# Designing a minibinder against a Marinobacterium DUF7673 protein

Our target is a DUF7673 domain-containing protein from Marinobacterium.

Target sequence: MDPNYSASVKLLLDYALNQSGSGASTAAQVLLSTYNSYNYHVALVDLTLLDEKGYNAALSVIRGRAESRMEPHSVIENGDDLFEKLESRWRHLGTGFRHRDLYIRKPIIQWQCPDCGAITDDYAHGPYPGRIDGRPVCDSWSDAHPEDEYSVMSPLAPK

Starting minibinder: SSDLIKLAIKLYKEKNMTVSDIGEKLLEILIKDGYEYDDEEDFLFDLYQFTEAVVKNYEYKKNR

Backbone model:
């Protein structure tokens, strides 16, 4: 077994249970995918979002899981409880949510930001309260966007 | 509305909440306010996507 496996699981848990940013998300992805690969995946490019300690811990967890065949919750004290909390905190990372658009037949149309010109695909319909007046918010980087507000997109192609 | 965007950013910044935590909080608020939906998990999925877009844009602007 990788001698750092248990310590690295603990370090990633500290990130994932106590922080909420992109590095914590990557830590959660690594832990959850080594715990239950059917329900959780890791995007390997997201490893670039970890600081050096987190990155080395992520590699150690991946190596430890592969070489020892021991699931990460089994190599730490109170692992069942900690991974239950981890799943609850990062529920949106489950494949049932991340890939849900593969199971839903919703019309997809193009939307364009009136401020920066960016074009993206998103659902045409829905009283989704996260939309402003039924329209998605532009998430593209641009100095053209209002500083204190978000740019609301316009549909390009009616269906 | 812009009020939901501001709330999501506040929860992310000030309450150490994840996209999951925020999406679930928004779901609770909107159900209490009587918003209609066909399927609760589809609604939650849309709130997760909304929240993730808001948080990613905030992080991108913050890191400029």
């Amino acid at each position: 077994m990788d001698p750092n496996y248990s310590a690295s699981v603990k370090l990633l848990l500290d990130y994932a249970l106590n922080q909420s940013g992109s590095g914590a998300s990557t830590a959660a992805q690594v832990l959850l995918s080594t715990y239950n690969s059917y329900n959780y995946h890791v995007a390997l490019v997201d490893l670039t979002l970890l600081d050096e300690k987190g990155y080395n811990a992520a590699l150690s967890v991946i190596r430890g899981r592969a070489e020892s065949r021991m699931e990460p919750h089994s190599v730490i004290e109170n692992g069942d409880d900690l991974f239950e909390k981890l799943e609850s905190r990062w529920r949106h990372l489950g494949t049932g949510f991340r890939h849900r658009d593969l199971y839903i037949r919703k019309p997809i149309i193009q939307w364009q930001c009136p401020d920066c010109g960016a074009i993206t695909d998103d659902y045409a319909h829905g009283p989704y309260p996260g939309r402003i007046d039924g329209r998605p918010v532009c998430d593209s980087w641009s100095d053209a966007h209002p500083e204190d507000e978000y740019s609301v997109m316009s549909p390009l192609a009616p269906k | 509305s812009s009020d939901l965007i501001k709330l999501a950013i506040k929860l992310y910044k000030e309450k150490n909440m994840t996209v999951s935590d925020i999406g679930e909080k928004l779901l609770e608020i909107l159900i209490k306010d009587g918003y209609e939906y066909d399927d609760e998990e589809d609604f939650l999925f849309d709130l997760y996507q909304f929240t993730e877009a808001v948080v990613k844009n905030y992080e991108y602007k913050k890191n400029r």

Every structure and binding outcome here is a computer prediction, not a measurement.

## The outer edge of the interface

Consider I5->R + L30->Y, in the binder's first and second helices, where neither old residue has a steady contact with the target. Relative to the starting design, predicted affinity is raised, and we keep both mutations. The binder shifts, with R5 resting on target P129 and Y30 on target P127. The longer side chains probably reach new surface, though we can't divide the credit.

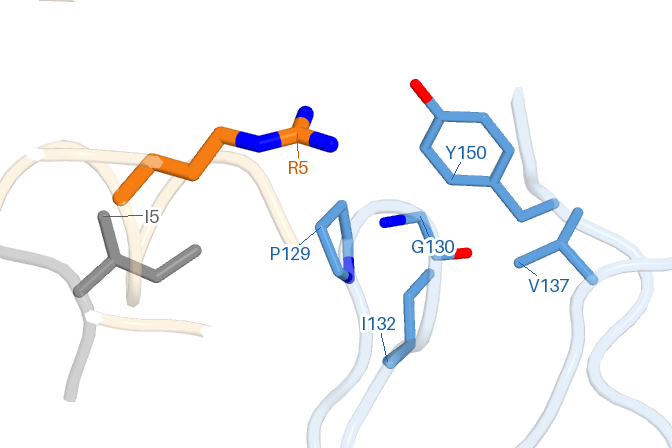
I5->R near target P129, I132 and Y150, with the old side chain gray, the new one orange and target residues blue. The close-ups each come from a single predicted structure, whose polar contacts are dashed; the text counts only contacts that most of the models share.

## The surface around target H92 and F97

Next comes D39->G + Y48->Q. Binder D39, in a loop, grazes target R100, while Y48, in the third helix, lies against target H92 and F97. The modelled interaction loses a great deal of strength against the best design so far. No reliable bound arrangement emerges. Losing the aromatic ring is a plausible cause, but glycine may also loosen the loop.

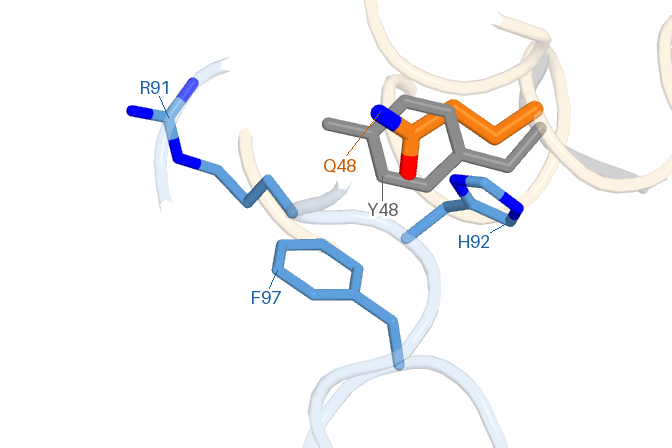
Y48->Q laid onto the earlier pose, beside target R91, H92 and F97.

Now take E41->Q + F45->L, both in the third helix. Both old residues touch target F97; E41 also forms a salt bridge with target R100, and F45 leans on target R100 and K106. After these mutations, the binder is predicted to bind more loosely. Its placement is uncertain, and either the lost charge or the lost ring could be responsible.

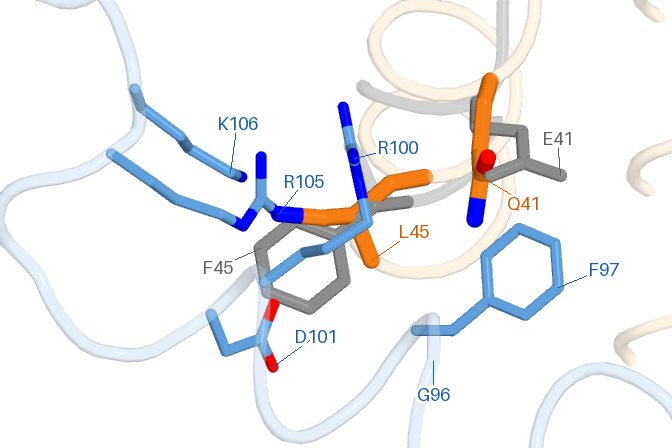
F45->L + E41->Q near target F97, R100 and K106.

Consider D21->E + D39->S + F43->L + Y48->W. Binder D21, in the second helix, pairs with target R89, D39 skims target R100, F43 has no steady partner, and Y48 covers target H92 and F97. Predicted affinity rises, so this mutant becomes the best design so far.

In a shifted pose, E21 keeps its salt bridge and also lies along target R89, while W48 adds target R91 to its contacts. S39 and L43 make no lasting contact, and binder E41 and D42 lose their bridges to target R100. The longer acid and broader ring may fit better, but neither is tested alone.

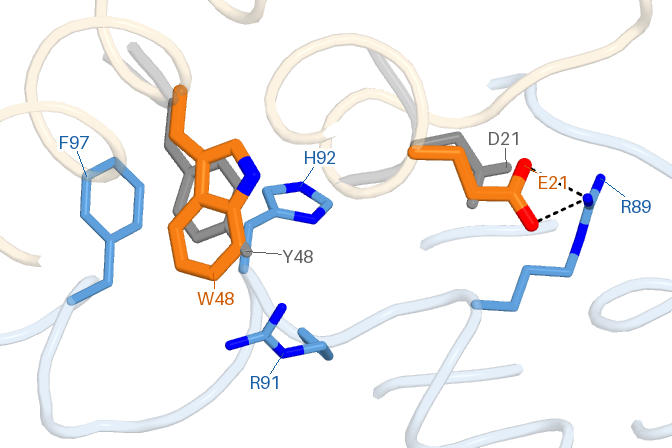
Y48->W + D21->E with target R89, R91, H92 and F97.

## The binder's first loop and its neighboring helices

We turn to Y12->W + N16->R + F45->W + E52->D. Binder Y12 rests on target S20, and the loop residue N16 hydrogen-bonds to target N18, S20 and R89. F45 sits on target G96 and F97, and E52 pairs with target R98. This mutant's computed interaction is far weaker than that of the best design so far.

Both tryptophans keep the old contacts, but R16 retains only its backbone bond to target R89, and the shorter D52 loses the salt bridge. Those missing polar links may explain the drop.

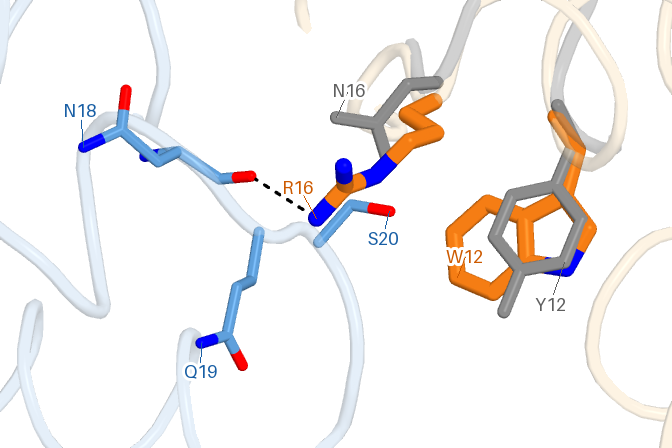
N16->R + Y12->W near target N18, Q19 and S20, with the old binder laid onto the new pose.

The next mutant is M17->L + T18->V + F45->W + W48->N. In the loop, M17 brushes target S20, while T18 nestles against target S20, R89 and W90 and hydrogen-bonds to the R89 backbone. F45 and W48 flank target F97. The binder is expected to bind much more loosely, and it finds no dependable position. Valine lacks threonine's hydroxyl and asparagine lacks tryptophan's broad face, so several losses may add up.

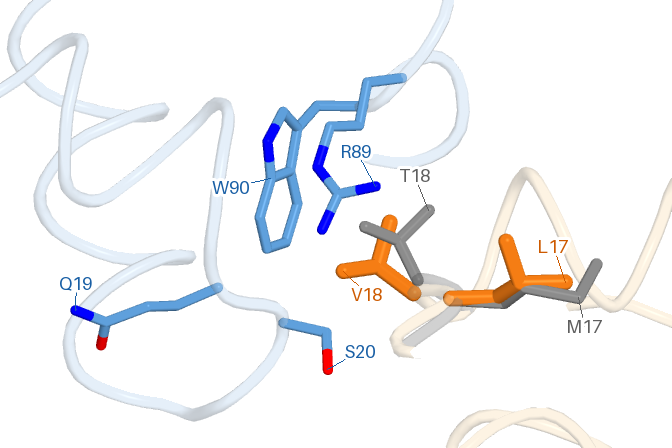
T18->V + M17->L laid onto the earlier pose, near target S20, R89 and W90.

Consider E21->L + E24->V + F45->I + E52->I. The binder's glutamates pair with target R89, R91 and R98, respectively, and F45 covers target G96 and F97. Predicted affinity falls sharply, with no trustworthy complex to inspect. Greasy side chains cannot balance the arginines' charge, a likely cost, although the ring at 45 disappears too.

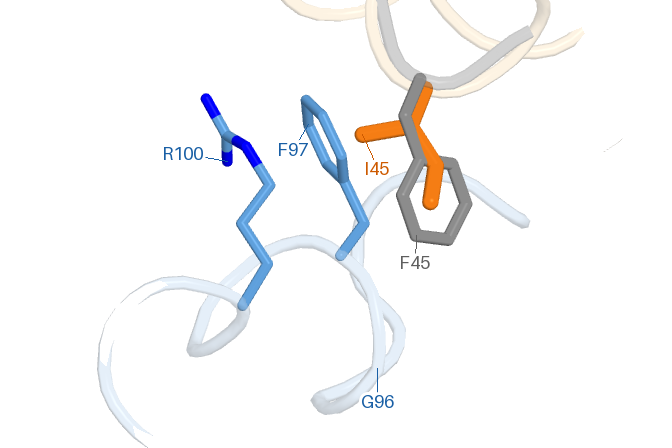
F45->I laid onto the earlier pose, beside target G96, F97 and R100.

Here is a single mutation, S20->N, early in the binder's second helix. This serine tucks against target W90, R91 and H92, hydrogen-bonding to the backbone of the latter two and to the histidine side chain. The modelled interaction loses strength. N20 bonds to the backbone of target S88 and keeps a backbone link to target H92, but gives up most of serine's network. The site seems to need a small hydroxyl side chain.

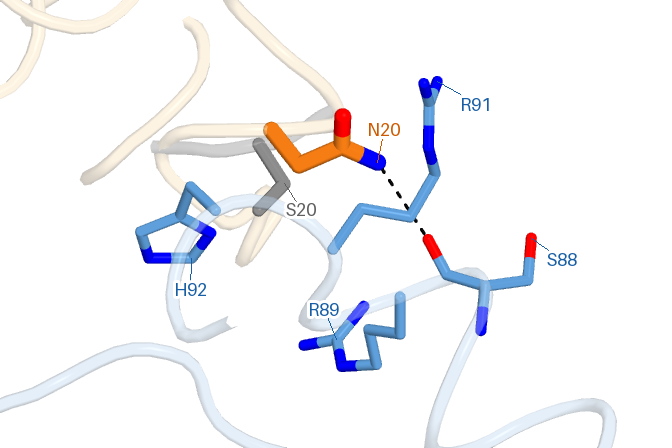
S20->N among target S88, R89, R91 and H92, with the old binder laid onto the new pose.

Now try M17->S + T18->I + S20->E + F45->L. Binder M17 is only marginally involved, T18 and S20 grip the target's R89 to H92 stretch, and F45 rests on target G96 and F97. Binding is predicted to be much looser, and no convincing pose appears. Replacing both small hydroxyl residues with larger ones probably disrupts the backbone bonding, though the other mutations may contribute.

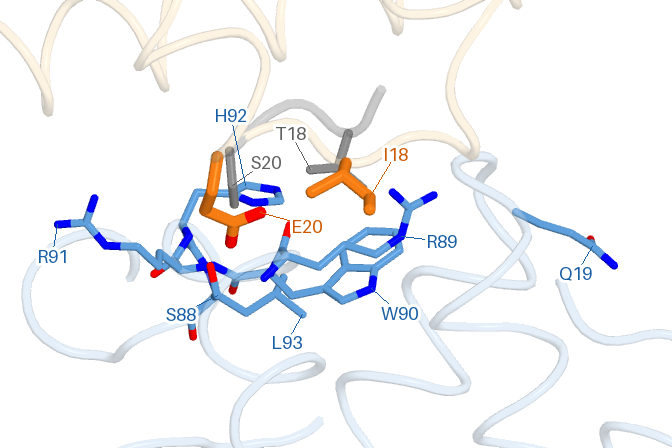
S20->E + T18->I laid onto the earlier pose, along target S88 to L93.

## The helix face opposite target G96 to R100

Consider F45->Q + E52->Q, which replaces the binder's ring on target G96 and F97 and its acid beside target R98. Relative to the best design so far, computed affinity is lowered. The binder moves: Q45 touches target F97 and hydrogen-bonds to target R100, while Q52 only skims target H92 and F97. The new bond apparently cannot repay the lost ring and salt bridge.

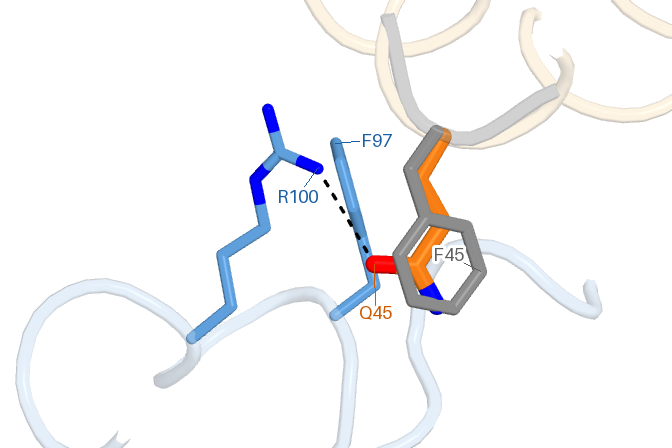
F45->Q beside target F97 and R100, with the old binder laid onto the new pose.

What about F45->K alone, at that same contact with target G96 and F97? The predicted interaction is far weaker. Lysine still touches target F97 and bonds to the G96 backbone, but the pose shifts and binder E52 parts from target R98. A flexible, positive chain is probably a poor substitute for a flat ring among so many arginines.

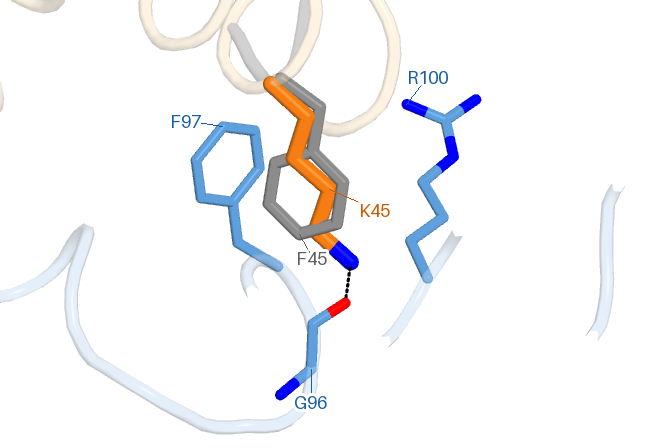
F45->K near target G96, F97 and R100, with the old binder laid onto the new pose.

F45->Y adds just a hydroxyl to the ring lying on target G96 and F97. After this mutation, the binder is expected to bind more loosely. Y45 contacts target F97 and R100 but leaves G96, and the shifted binder again loses its bridge to target R98. Being aromatic seems insufficient here; phenylalanine's exact shape and nonpolar tip may matter.

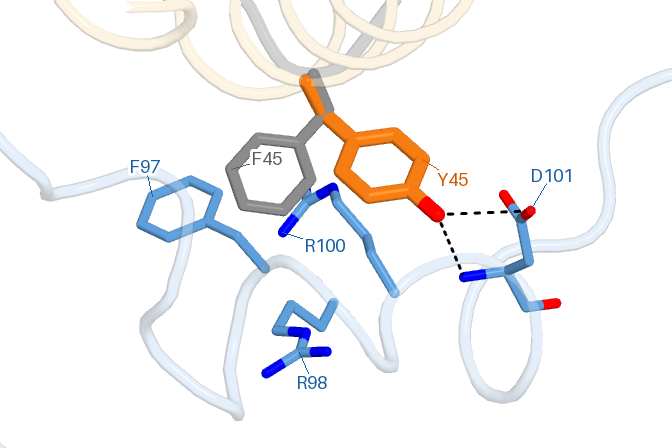
F45->Y near target F97, R98, R100 and D101, with the old binder laid onto the new pose.

## The loop and the flanks of the interface

Consider T18->S + V19->N. Binder T18 fits against target S20, R89 and W90, and V19, opening the second helix, touches target H92. Predicted affinity drops steeply, and the binder cannot be placed with confidence. Serine keeps the hydroxyl, which suggests that threonine's methyl group, valine's nonpolar contact, or both are important.

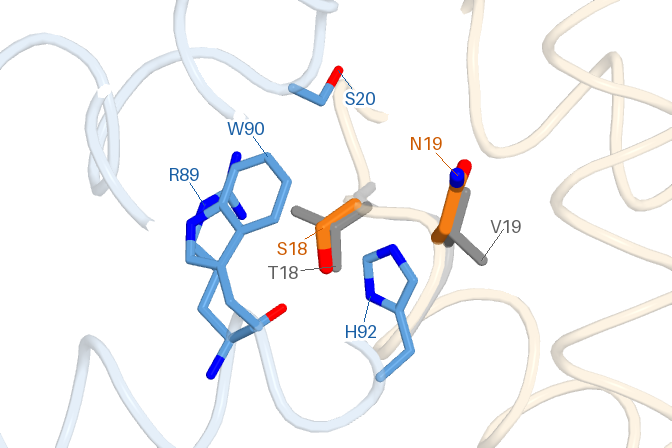
T18->S + V19->N laid onto the earlier pose, near target S20, R89, W90 and H92.

Next is L4->V + Q49->S. Binder L4, in the first helix, has no steady partner, while Q49 touches target F97 and hydrogen-bonds to target R100. The modelled interaction gains strength, and we carry both mutations forward. V4 meets target A157, S49 bonds to target D101 and H125, and binder E41 and D42 regain their bridges to target R100. Smaller side chains may let the surfaces settle together.

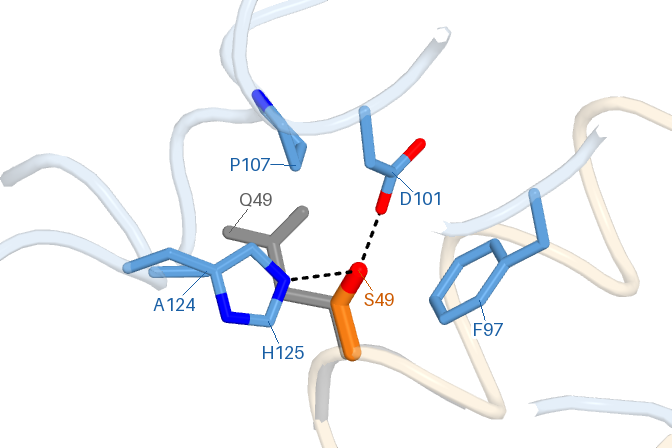
Q49->S near target F97, D101 and H125, with the old binder laid onto the new pose.

Now take N16->L + E21->P + Y30->L + K61->R. Binder N16 bonds to target N18, S20 and R89, and E21 also engages R89. Y30 by now lies on target P158 and bonds to its backbone, while K61 grazes target S154. This mutant is predicted to bind far more loosely, with no credible pose. The leucines cannot make side-chain hydrogen bonds, and proline removes a charge and may strain the helix, so there are several suspects.

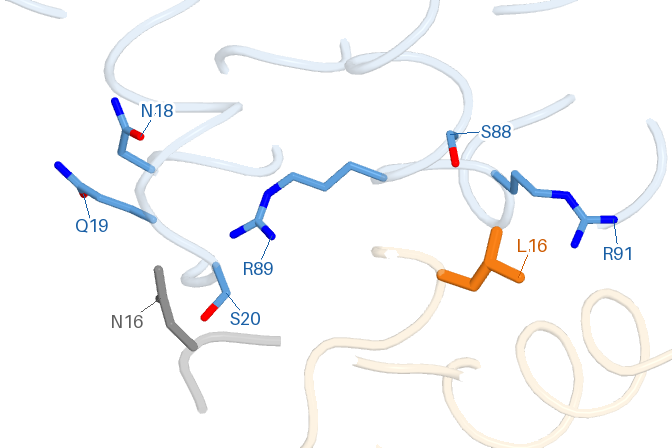
N16->L laid onto the earlier pose, near target N18, Q19, S20 and R89.

Consider Y12->N + N16->Q + M17->N + F50->M. The first three binder residues gather around target S20, with M17 only just touching, while F50 spreads across target P155 to P158. Computed affinity is lowered. The binder adopts a different pose: N12 and Q16 bond to target S20, N17 stays marginal, and M50 meets target Y150 instead. Leaving the proline-rich stretch may be costly, as may the lost bond to target N18.

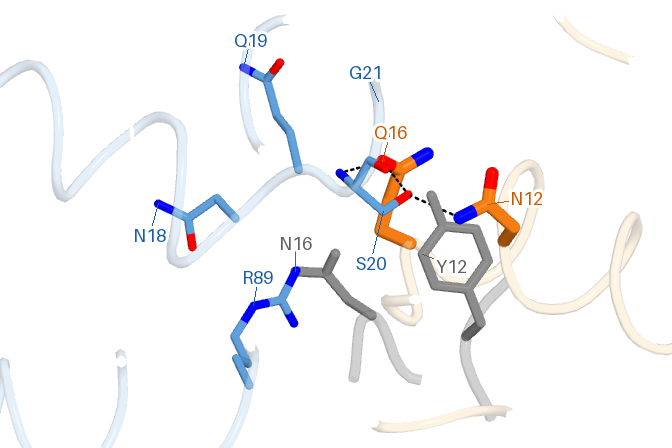
N16->Q + Y12->N beside target N18, Q19, S20 and R89.

In E41->Y + L44->Y, both on the third helix, E41 starts out paired with target R100 and L44 barely reaches target R91. The predicted interaction weakens greatly, and no firm placement emerges. An earlier mutant improved despite losing this salt bridge, so crowding by the new rings may be the better explanation.

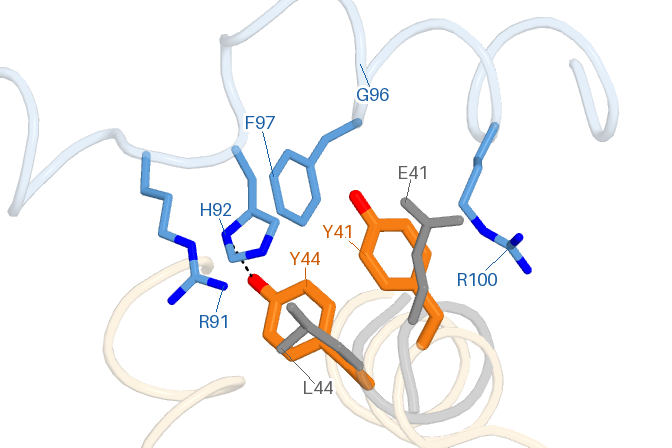
E41->Y + L44->Y near target R91, H92, F97 and R100.

With R5->T, we replace a first-helix arginine that now hydrogen-bonds to the backbone of target P155. The binder is expected to bind more tightly, and we keep the mutation. T5 hardly touches that proline, but binder Y35 gains target P158 and A53 gains target W111, while the bridges to target R100 disappear. Removing a long, positive side chain may let its neighbors settle, though the contacts don't clearly explain the gain.

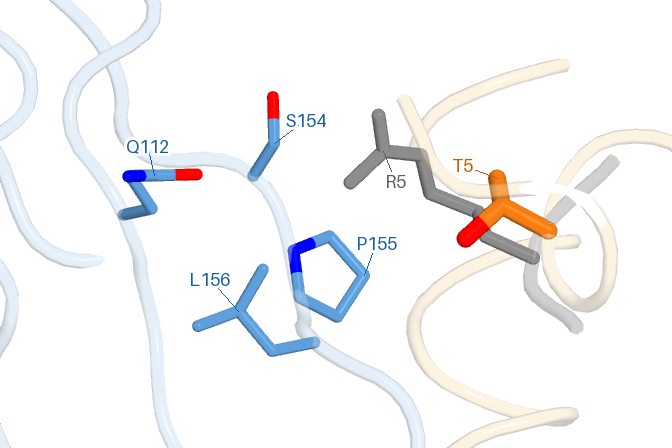
R5->T near target Q112, S154, P155 and L156.

## What this target wants

That last mutant is the best overall, with a confidently modelled interface and far stronger predicted binding than the start. It carries L4->V + I5->T + D21->E + L30->Y + D39->S + F43->L + Y48->W + Q49->S.

Final sequence: SSDVTKLAIKLYKEKNMTVSEIGEKLLEIYIKDGYEYDSEEDLLFDLWSFTEAVVKNYEYKKNR

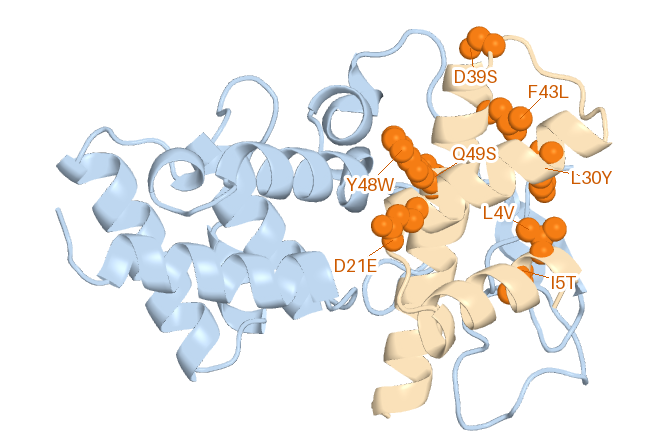
The whole final complex, with the target pale blue, the binder pale orange and side chains that differ from the start as orange spheres.

The predictions favor compact hydrogen-bonding residues at binder N16, T18 and S20, facing target N18 to S20 and R89 to H92, with nonpolar V19 alongside. They favor glutamates at binder 21, 24 and 52, opposite target R89, R91 and R98, while salt bridges to target R100 appear dispensable.

Around target H92, G96 and F97, they favor phenylalanine at binder 45 and a broad aromatic such as tryptophan at 48. Binder Y30 and F50 supply rings for the target's P155 to P158 stretch, and smaller residues suit binder 5 and perhaps 4 and 49.

They argue against enlarging binder S20, replacing F45 even with tyrosine, stripping the arginine-facing acids, or putting bulky rings at 41 and 44 together. The evidence is clearest at binder positions 5, 20 and 45, where mutations were made alone; elsewhere, we are inferring from combinations.